The target is cytochrome c oxidase assembly protein subunit 17 from leotiomyceta.

Target sequence: MSSASIQLPSTSSAAIAAPPKSESKPKPCCVCKEEKAIRDECMLFSKSNDAQKDCATTIDKYKSCMASFGFNLP

Starting nanobody, numbered sequentially along the chain: AVQLQASGGGFVQPGGSLRLSCAASGFTGNIYIEGWFRQAPGKEREFVSYISVSDGATYYEDSVKGRFTISRDNSKNTVYLQMNSLRAEDTATYYCAAVAQDEDTHGVYLYWGQGTQVTVSS

Computed backbone of the complex, before any changes:
Amino acid sequence: MSSASIQLPSTSSAAIAAPPKSESKPKPCCVCKEEKAIRDECMLFSKSNDAQKDCATTIDKYKSCMASFGFNLP
Amino acid sequence: AVQLQASGGGFVQPGGSLRLSCAASGFTGNIYIEGWFRQAPGKEREFVSYISVSDGATYYEDSVKGRFTISRDNSKNTVYLQMNSLRAEDTATYYCAAVAQDEDTHGVYLYWGQGTQVTVSS
Repeated sequence: MSSASIQLPSTSSAAIAAPPKSESKPKPCCVCKEEKAIRDECMLFSKSNDAQKDCATTIDKYKSCMASFGFNLP
Repeated sequence: AVQLQASGGGFVQPGGSLRLSCAASGFTGNIYIEGWFRQAPGKEREFVSYISVSDGATYYEDSVKGRFTISRDNSKNTVYLQMNSLRAEDTATYYCAAVAQDEDTHGVYLYWGQGTQVTVSS
């Protein structure tokens, strides 16, 4: 789809946070898999009524890992 | 509204088979994991099986391994539990659960369905 070598994004916005690269760009589905699996498993096995609170550490670790690849989760 | 609807329970003889279904509807974001838990009278709820939606990896509690198979039909947003070689100790209420994102709040949540009864008795 997009050409990685030109990172001439389809937009000319200054929202590009990193310099252009010629490398293939990883996708959100394909990075931080271990962190995501730990979060999802923690959520599934939560014993309280508030899995978000029980798993806050694993949620934060996944969010931080994704941010290091430029995927800012809310 | 978000719903997980479990069905397919019933009465079956030992050695028989049943297939449970869990249809998911109303989810606005991605479903990450779906799974099955069960609770027999007087016992704590226990894990049975789960499937990771993104890569299809499956996980089973040791006592059901080789007898139960979890699978998912992505086009129908439905998870199945094929239960073979059923034993009396498999008698329980079976609950499905999902870990999914809510696009409106952007949070990740655990959702539970209503139970379906499985009774294995001669």

Nothing here comes from a binding experiment; every structure and outcome is a prediction.

## Step 1: positions 33 and 108

Is predicted binding preserved, improved or reduced following Ile33→Arg in the binder's CDR1 loop and Val108→Ser in its CDR3? It is reduced, so the starting nanobody remains the working design. Both substitutions trade a hydrophobic side chain for a polar one, which may remove surface useful for packing. Neither design can be placed reliably on the target, however, so no contact explains the loss.

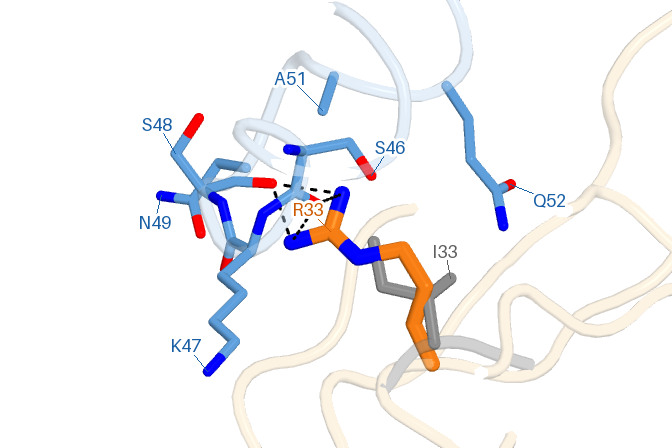
Ile33→Arg near target Ser46, Ala51 and Gln52, with the old binder laid onto the new pose, the old side chain gray, the new one orange and target residues blue. Here and below, any dashes link polar atoms that lie close in one sampled model; the text goes by what most predictions agree on, which may be fewer bonds.

## Step 2: positions 33 and 50

Will Ile33→Lys, together with Tyr50→Leu in CDR2, let the binder engage the target more strongly? No, it is predicted to bind less strongly. Position 33 again takes a positive charge, while position 50 gives up an aromatic ring and its hydroxyl. The binding geometry is still uncertain, and either substitution could be responsible.

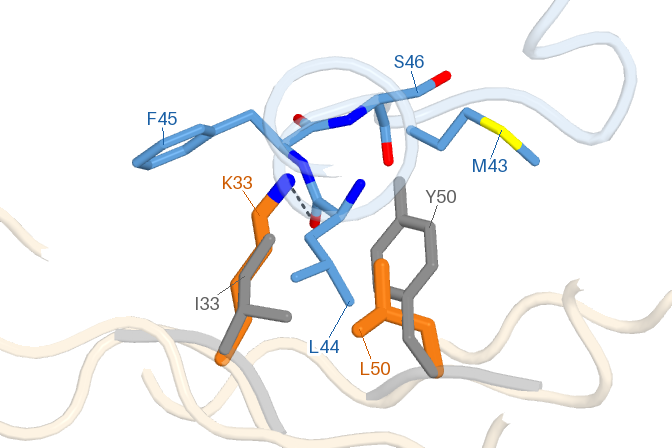
Ile33→Lys and Tyr50→Leu near target Met43, Leu44 and Phe45, with the old binder laid onto the new pose.

## Step 3: position 33

How does the Ile33→Glu variant stack up against the working design on modelled binding? It falls behind, and this time the cost belongs to position 33 alone. There are no dependable contacts to inspect, but with charges of both signs now appearing in poorer variants, we can suspect that this position prefers a nonpolar side chain.

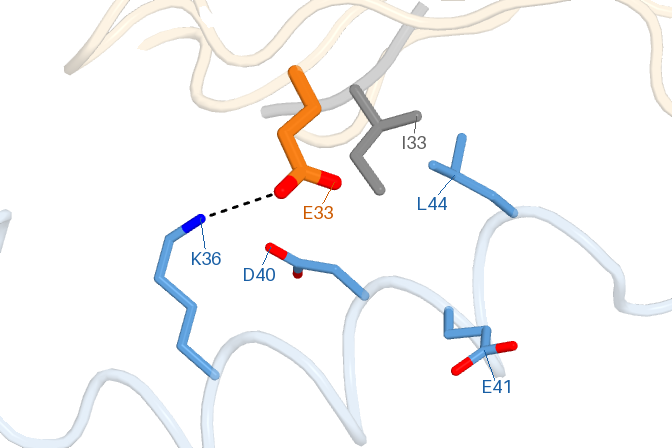
Ile33→Glu with target Lys36, Asp40, Glu41 and Leu44.

## Step 4: positions 33 and 50

Do Ile33→His and Tyr50→Asn preserve, improve or reduce predicted binding? They reduce it. Both new side chains can form hydrogen bonds, but both are less hydrophobic than those they replace. That fits the earlier pattern, although without a settled pose it remains an inference.

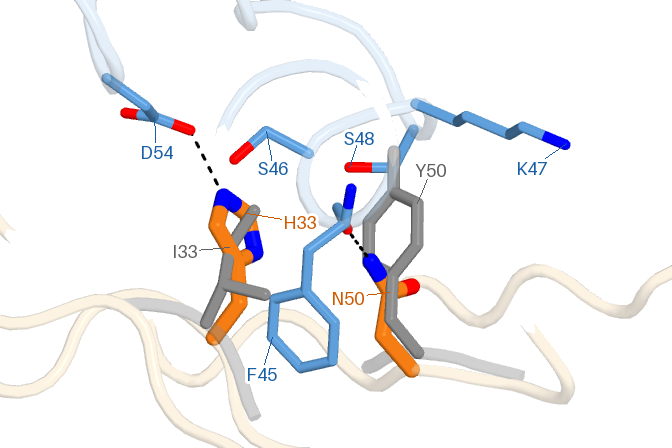
Ile33→His and Tyr50→Asn near target Phe45, Ser46 and Asp54, with the old binder laid onto the new pose.

## Step 5: positions 50, 97 and 108

Will Tyr50→Ile, Ala97→Tyr and Val108→Gln give the binder a stronger hold? No, the computed hold is weaker, and we keep the starting nanobody. CDR2 loses a ring, while CDR3 gains bulk at 97 and polarity at 108. The complex is too poorly defined to say which matters.

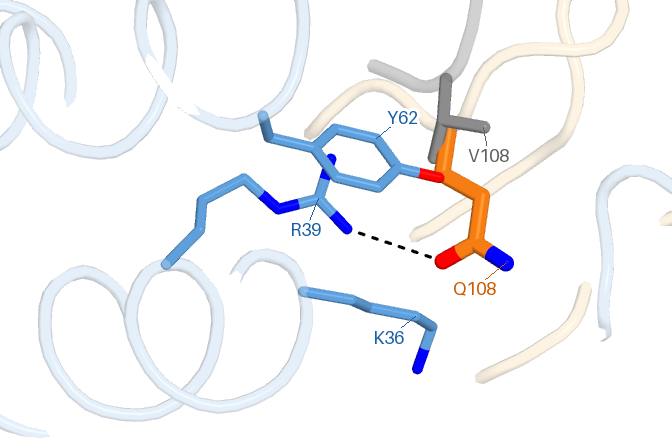
Val108→Gln near target Lys36, Arg39 and Tyr62, with the old binder laid onto the new pose.

## Step 6: positions 32, 105 and 109

How does a variant with Tyr32→Arg, Thr105→Val and Tyr109→Asn compare with the working design? It comes out ahead on predicted binding, and all three substitutions are carried forward.

We now have a credible pose to read. The binder's Arg32 forms a salt bridge with target Asp40 and rests against both Asp40 and Lys36. Target Lys36 and Arg39 put positive charges nearby, so the arginine probably pays some repulsion for its acidic partner. The binder's Asn109 hydrogen-bonds to target Gln52, a natural pairing for amides, while Val105 makes no consistent contact at this stage. The new polar interactions plausibly help, but no single substitution can take the credit.

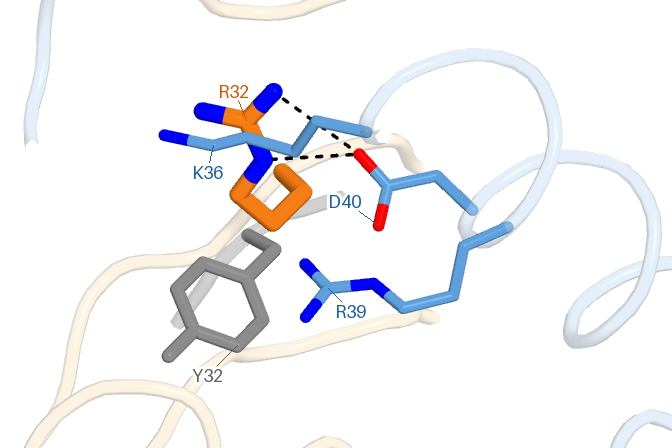
Tyr32→Arg with target Lys36, Arg39 and Asp40.

## Step 7: position 33

Is modelled binding preserved, improved or reduced following Ile33→Leu? It is improved, and Leu33 joins the working design. Isoleucine lies against target Asp40 and Leu44, and so does leucine, so the contact partners do not explain the gain. The two side chains are isomers, with leucine branching one carbon farther from the backbone. That shape may sit more comfortably against the target helix.

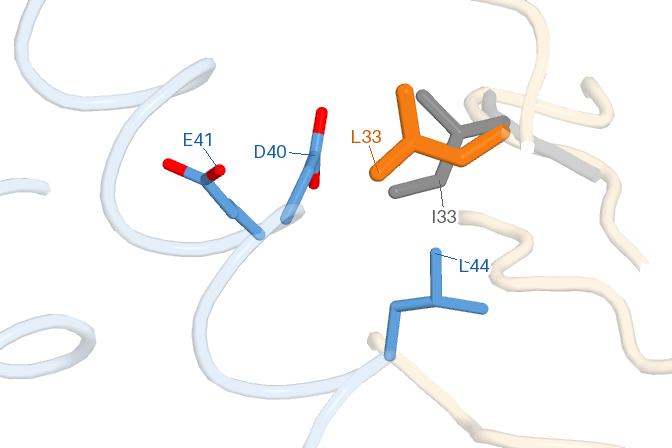
Ile33→Leu with target Asp40, Glu41 and Leu44.

## Step 8: positions 32, 109 and 110

Will Arg32→Asn, Asn109→Asp and Leu110→Ile let the binder engage more strongly? No, less strongly by prediction, and they are set aside. Asn32 still touches target Asp40, but a hydrogen bond replaces the salt bridge and the packing on Lys36 disappears. Asp109 loses the hydrogen bond to target Gln52, only grazing that residue and Met43. Where Leu110 reaches target Met43, Leu44 and Ala51, Ile110 keeps only Leu44. Each position gives something up, so the cost may be shared.

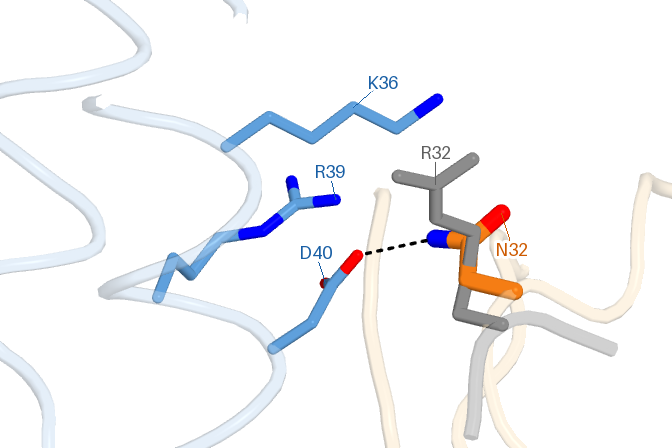
Arg32→Asn with target Lys36, Arg39 and Asp40.

## Step 9: positions 29 and 59

Where do Gly29→Asp in CDR1 and Tyr59→Ile in CDR2 put the binder relative to the working design? They put it ahead on computed binding, and both are kept. Neither position has a lasting contact with the target, before or after. Elsewhere, the binder's Tyr50 gains packing against target Glu41. An indirect effect on loop shape is possible, but direct contacts at the substituted positions offer no explanation.

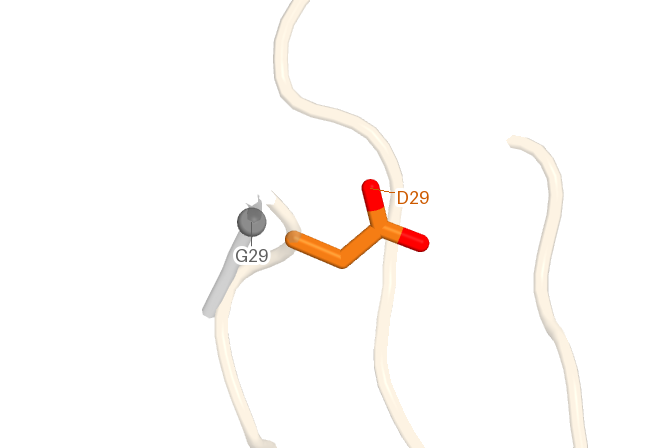
Gly29→Asp, with no target residue close enough to be drawn.

## Step 10: positions 32, 105 and 109

Is binding expected to hold, rise or fall after Arg32→Gly, Val105→Ala and Asn109→Gln? It is expected to fall, so the working design stays. Glycine has no side chain to bridge to target Asp40, and hardly meets it or Lys36. Val105 by now leans on target Pro74, which the shorter alanine only brushes. Gln109 keeps an amide but loses the hydrogen bond to target Gln52, perhaps because of its extra length.

The effects also spread. The binder's unchanged His106 loses its backbone hydrogen bond with target Arg39, along with its hydrogen bond and packing on Tyr62, suggesting that CDR3 has shifted.

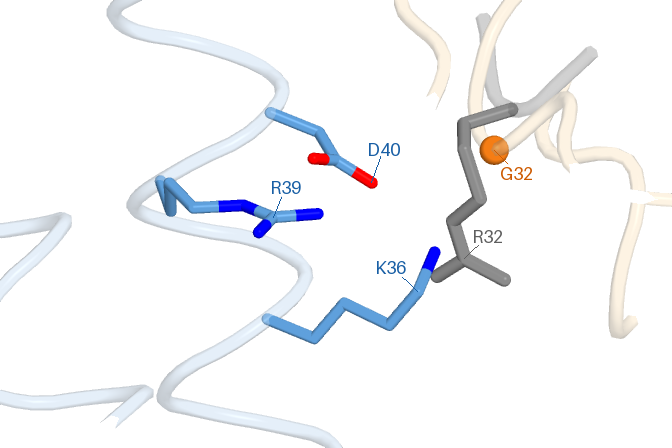
Arg32→Gly with target Lys36, Arg39 and Asp40.

## Step 11: position 106

Will His106→Thr tighten the binder's grip? No, the predicted grip is far weaker, and histidine stays. His106 nestles against target Pro28, Tyr62 and Leu73, hydrogen-bonds to Tyr62 and has a backbone hydrogen bond with Arg39. Threonine keeps none of this and instead meets target Pro74, which the binder's Val105 no longer packs against. A small side chain apparently cannot span this site as the histidine ring does, even with a hydroxyl to offer.

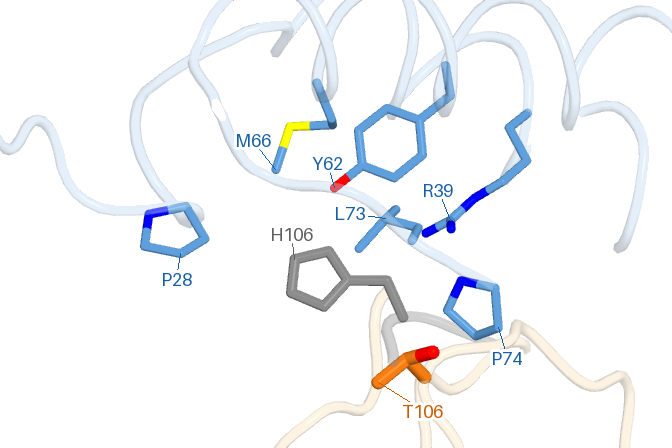
His106→Thr with target Pro28, Arg39, Tyr62, Leu73 and Pro74.

## Step 12: positions 32, 33 and 108

How does the combination of Arg32→Asn, Leu33→Tyr and Val108→Trp stack up? It lands far behind the working design on modelled binding and no longer has a reliable pose. In the working design, Val108 fits against target Arg39, Met43 and Ile59, with a backbone hydrogen bond to Gln52, while Leu33 sits on target Asp40 and Leu44. Large rings may overcrowd both sites, and asparagine cannot supply Arg32's salt bridge. We cannot separate these effects.

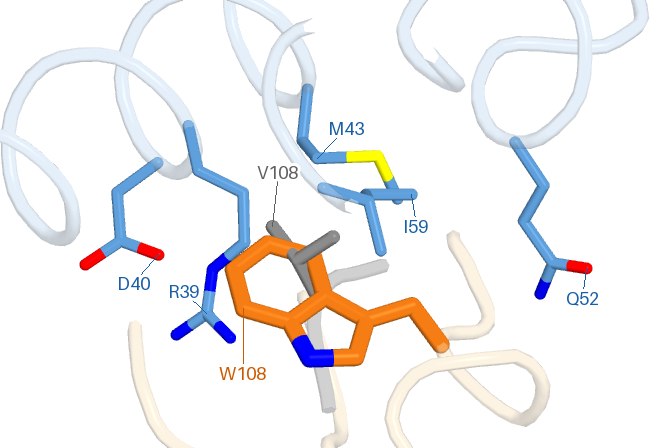
Val108→Trp with target Arg39, Met43, Gln52 and Ile59.

## Step 13: positions 33 and 110

Is predicted binding preserved, improved or reduced following Leu33→Phe and Leu110→Ile? It is greatly reduced, and both leucines are retained. Each normally touches target Leu44, but the variant's placement is too uncertain to trace new contacts. Ile110 also appears in step 8, where a pose survives and the loss is smaller. That casts suspicion on the bulk of Phe33, although the two variants differ elsewhere too.

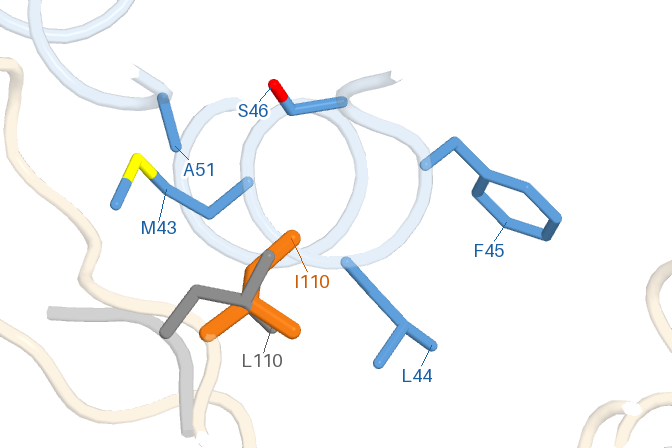
Leu110→Ile near target Met43, Leu44 and Ala51, with the variant laid onto the earlier design's pose.

## Step 14: position 106

Will His106→Leu let the binder engage the target more strongly? No, much less strongly in the prediction, so the working design is unchanged. Leucine retains the backbone hydrogen bond with target Arg39 and the contact with Leu73. It loses the packing on Pro28 and Tyr62 and the hydrogen bond to Tyr62. Hydrophobic bulk alone seems a poor replacement for a flat ring with polar nitrogens.

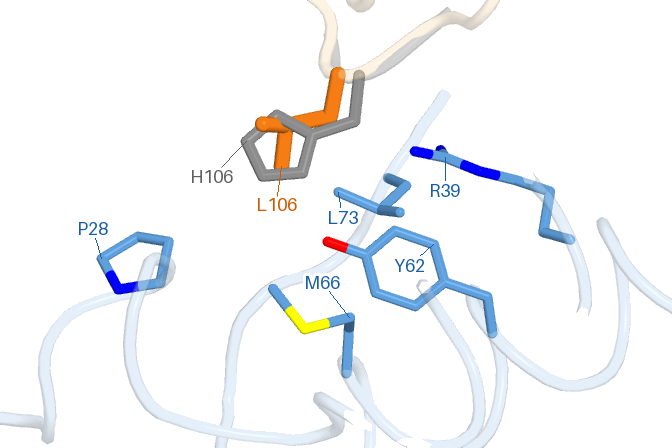
His106→Leu with target Pro28, Arg39, Tyr62 and Leu73.

## Step 15: positions 33 and 97

How does a binder with Leu33→Arg and Ala97→Met fare against the working design? It trails far behind on computed binding, with no trustworthy pose. Arginine brings a long, charged side chain to where Leu33 meets target Asp40 and Leu44. Asp40 might seem an inviting partner, but burying a charge beside Leu44 could be costly. Ala97 only just reaches that same target leucine, and methionine may need more room than is available. Either substitution could drive the loss.

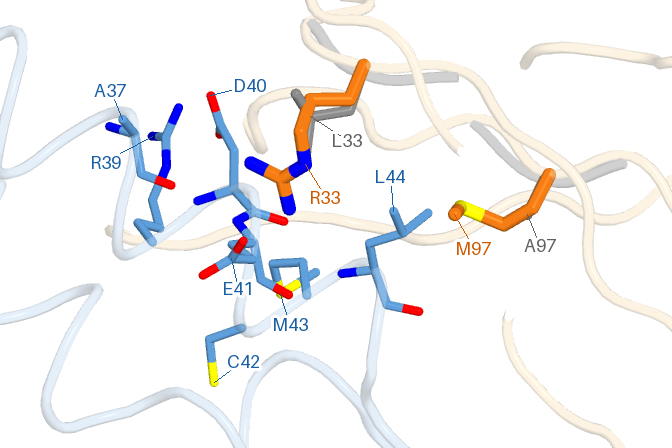
Leu33→Arg and Ala97→Met near target Asp40, Met43 and Leu44, with the variant laid onto the earlier design's pose.

## Step 16: positions 32, 101 and 106

Do Arg32→Leu, Gln101→Glu and His106→Gly preserve, improve or reduce predicted binding? They reduce it, and none is kept. Glu101 forms a salt bridge with target Arg39 where glutamine has a hydrogen bond. Leu32, however, keeps only its packing on target Asp40. Gly106 gives up the histidine's whole network and merely skims target Pro74, and the binder's Val105 loses its packing there. The drop is smaller than with either single substitution at 106, so the new salt bridge may compensate in part, but no variant tests it alone.

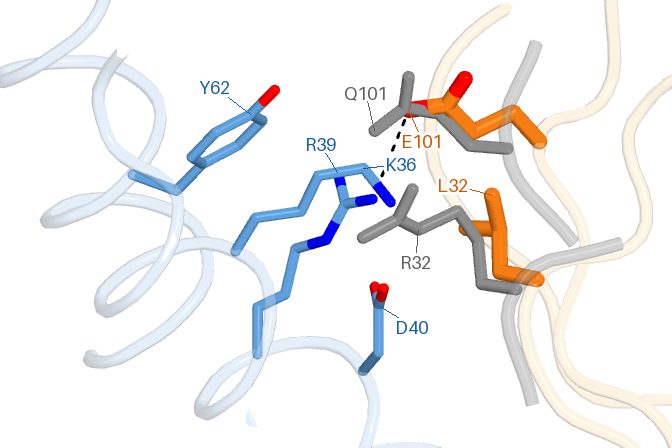
Arg32→Leu and Gln101→Glu with target Lys36, Arg39, Asp40 and Tyr62.

## What the target wants

The best design is the one from step 9, predicted to bind far better than the start and modelled with a confident interface. It carries Gly29→Asp, Tyr32→Arg, Ile33→Leu, Tyr59→Ile, Thr105→Val and Tyr109→Asn.

Its sequence: AVQLQASGGGFVQPGGSLRLSCAASGFTDNIRLEGWFRQAPGKEREFVSYISVSDGATIYEDSVKGRFTISRDNSKNTVYLQMNSLRAEDTATYYCAAVAQDEDVHGVNLYWGQGTQVTVSS

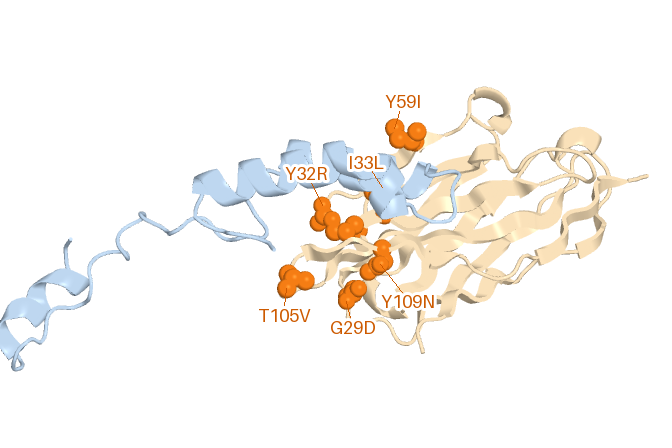
The whole final complex, with the target pale blue, the binder pale orange and side chains that differ from the start as orange spheres.

The predictions favor a closely fitted hydrophobic surface over the target's helical Met43, Leu44 and Phe45. The binder supplies it with Leu33, Val99, Val108 and Leu110, the framework's Phe37 and Phe47, and Tyr50, which also hydrogen-bonds to target Glu41. Around this patch they favor matched polar partners: Arg32 for target Asp40, Gln101 for target Arg39 and Asn109 for target Gln52. Val105 adds packing on target Pro74.

The clearest preferences come from single substitutions. Position 33 does best with leucine, a medium-sized aliphatic side chain, and position 106 with histidine, which fits among target Pro28, Tyr62 and Leu73 while hydrogen-bonding to Tyr62.

The predictions argue against glutamate at 33 and threonine or leucine at 106. With less certainty, because the substitutions come in groups, they also discourage positive charges or rings at 33, removing Arg32, replacing Tyr50 or Asn109, polar or very large side chains at 108, and isoleucine at 110.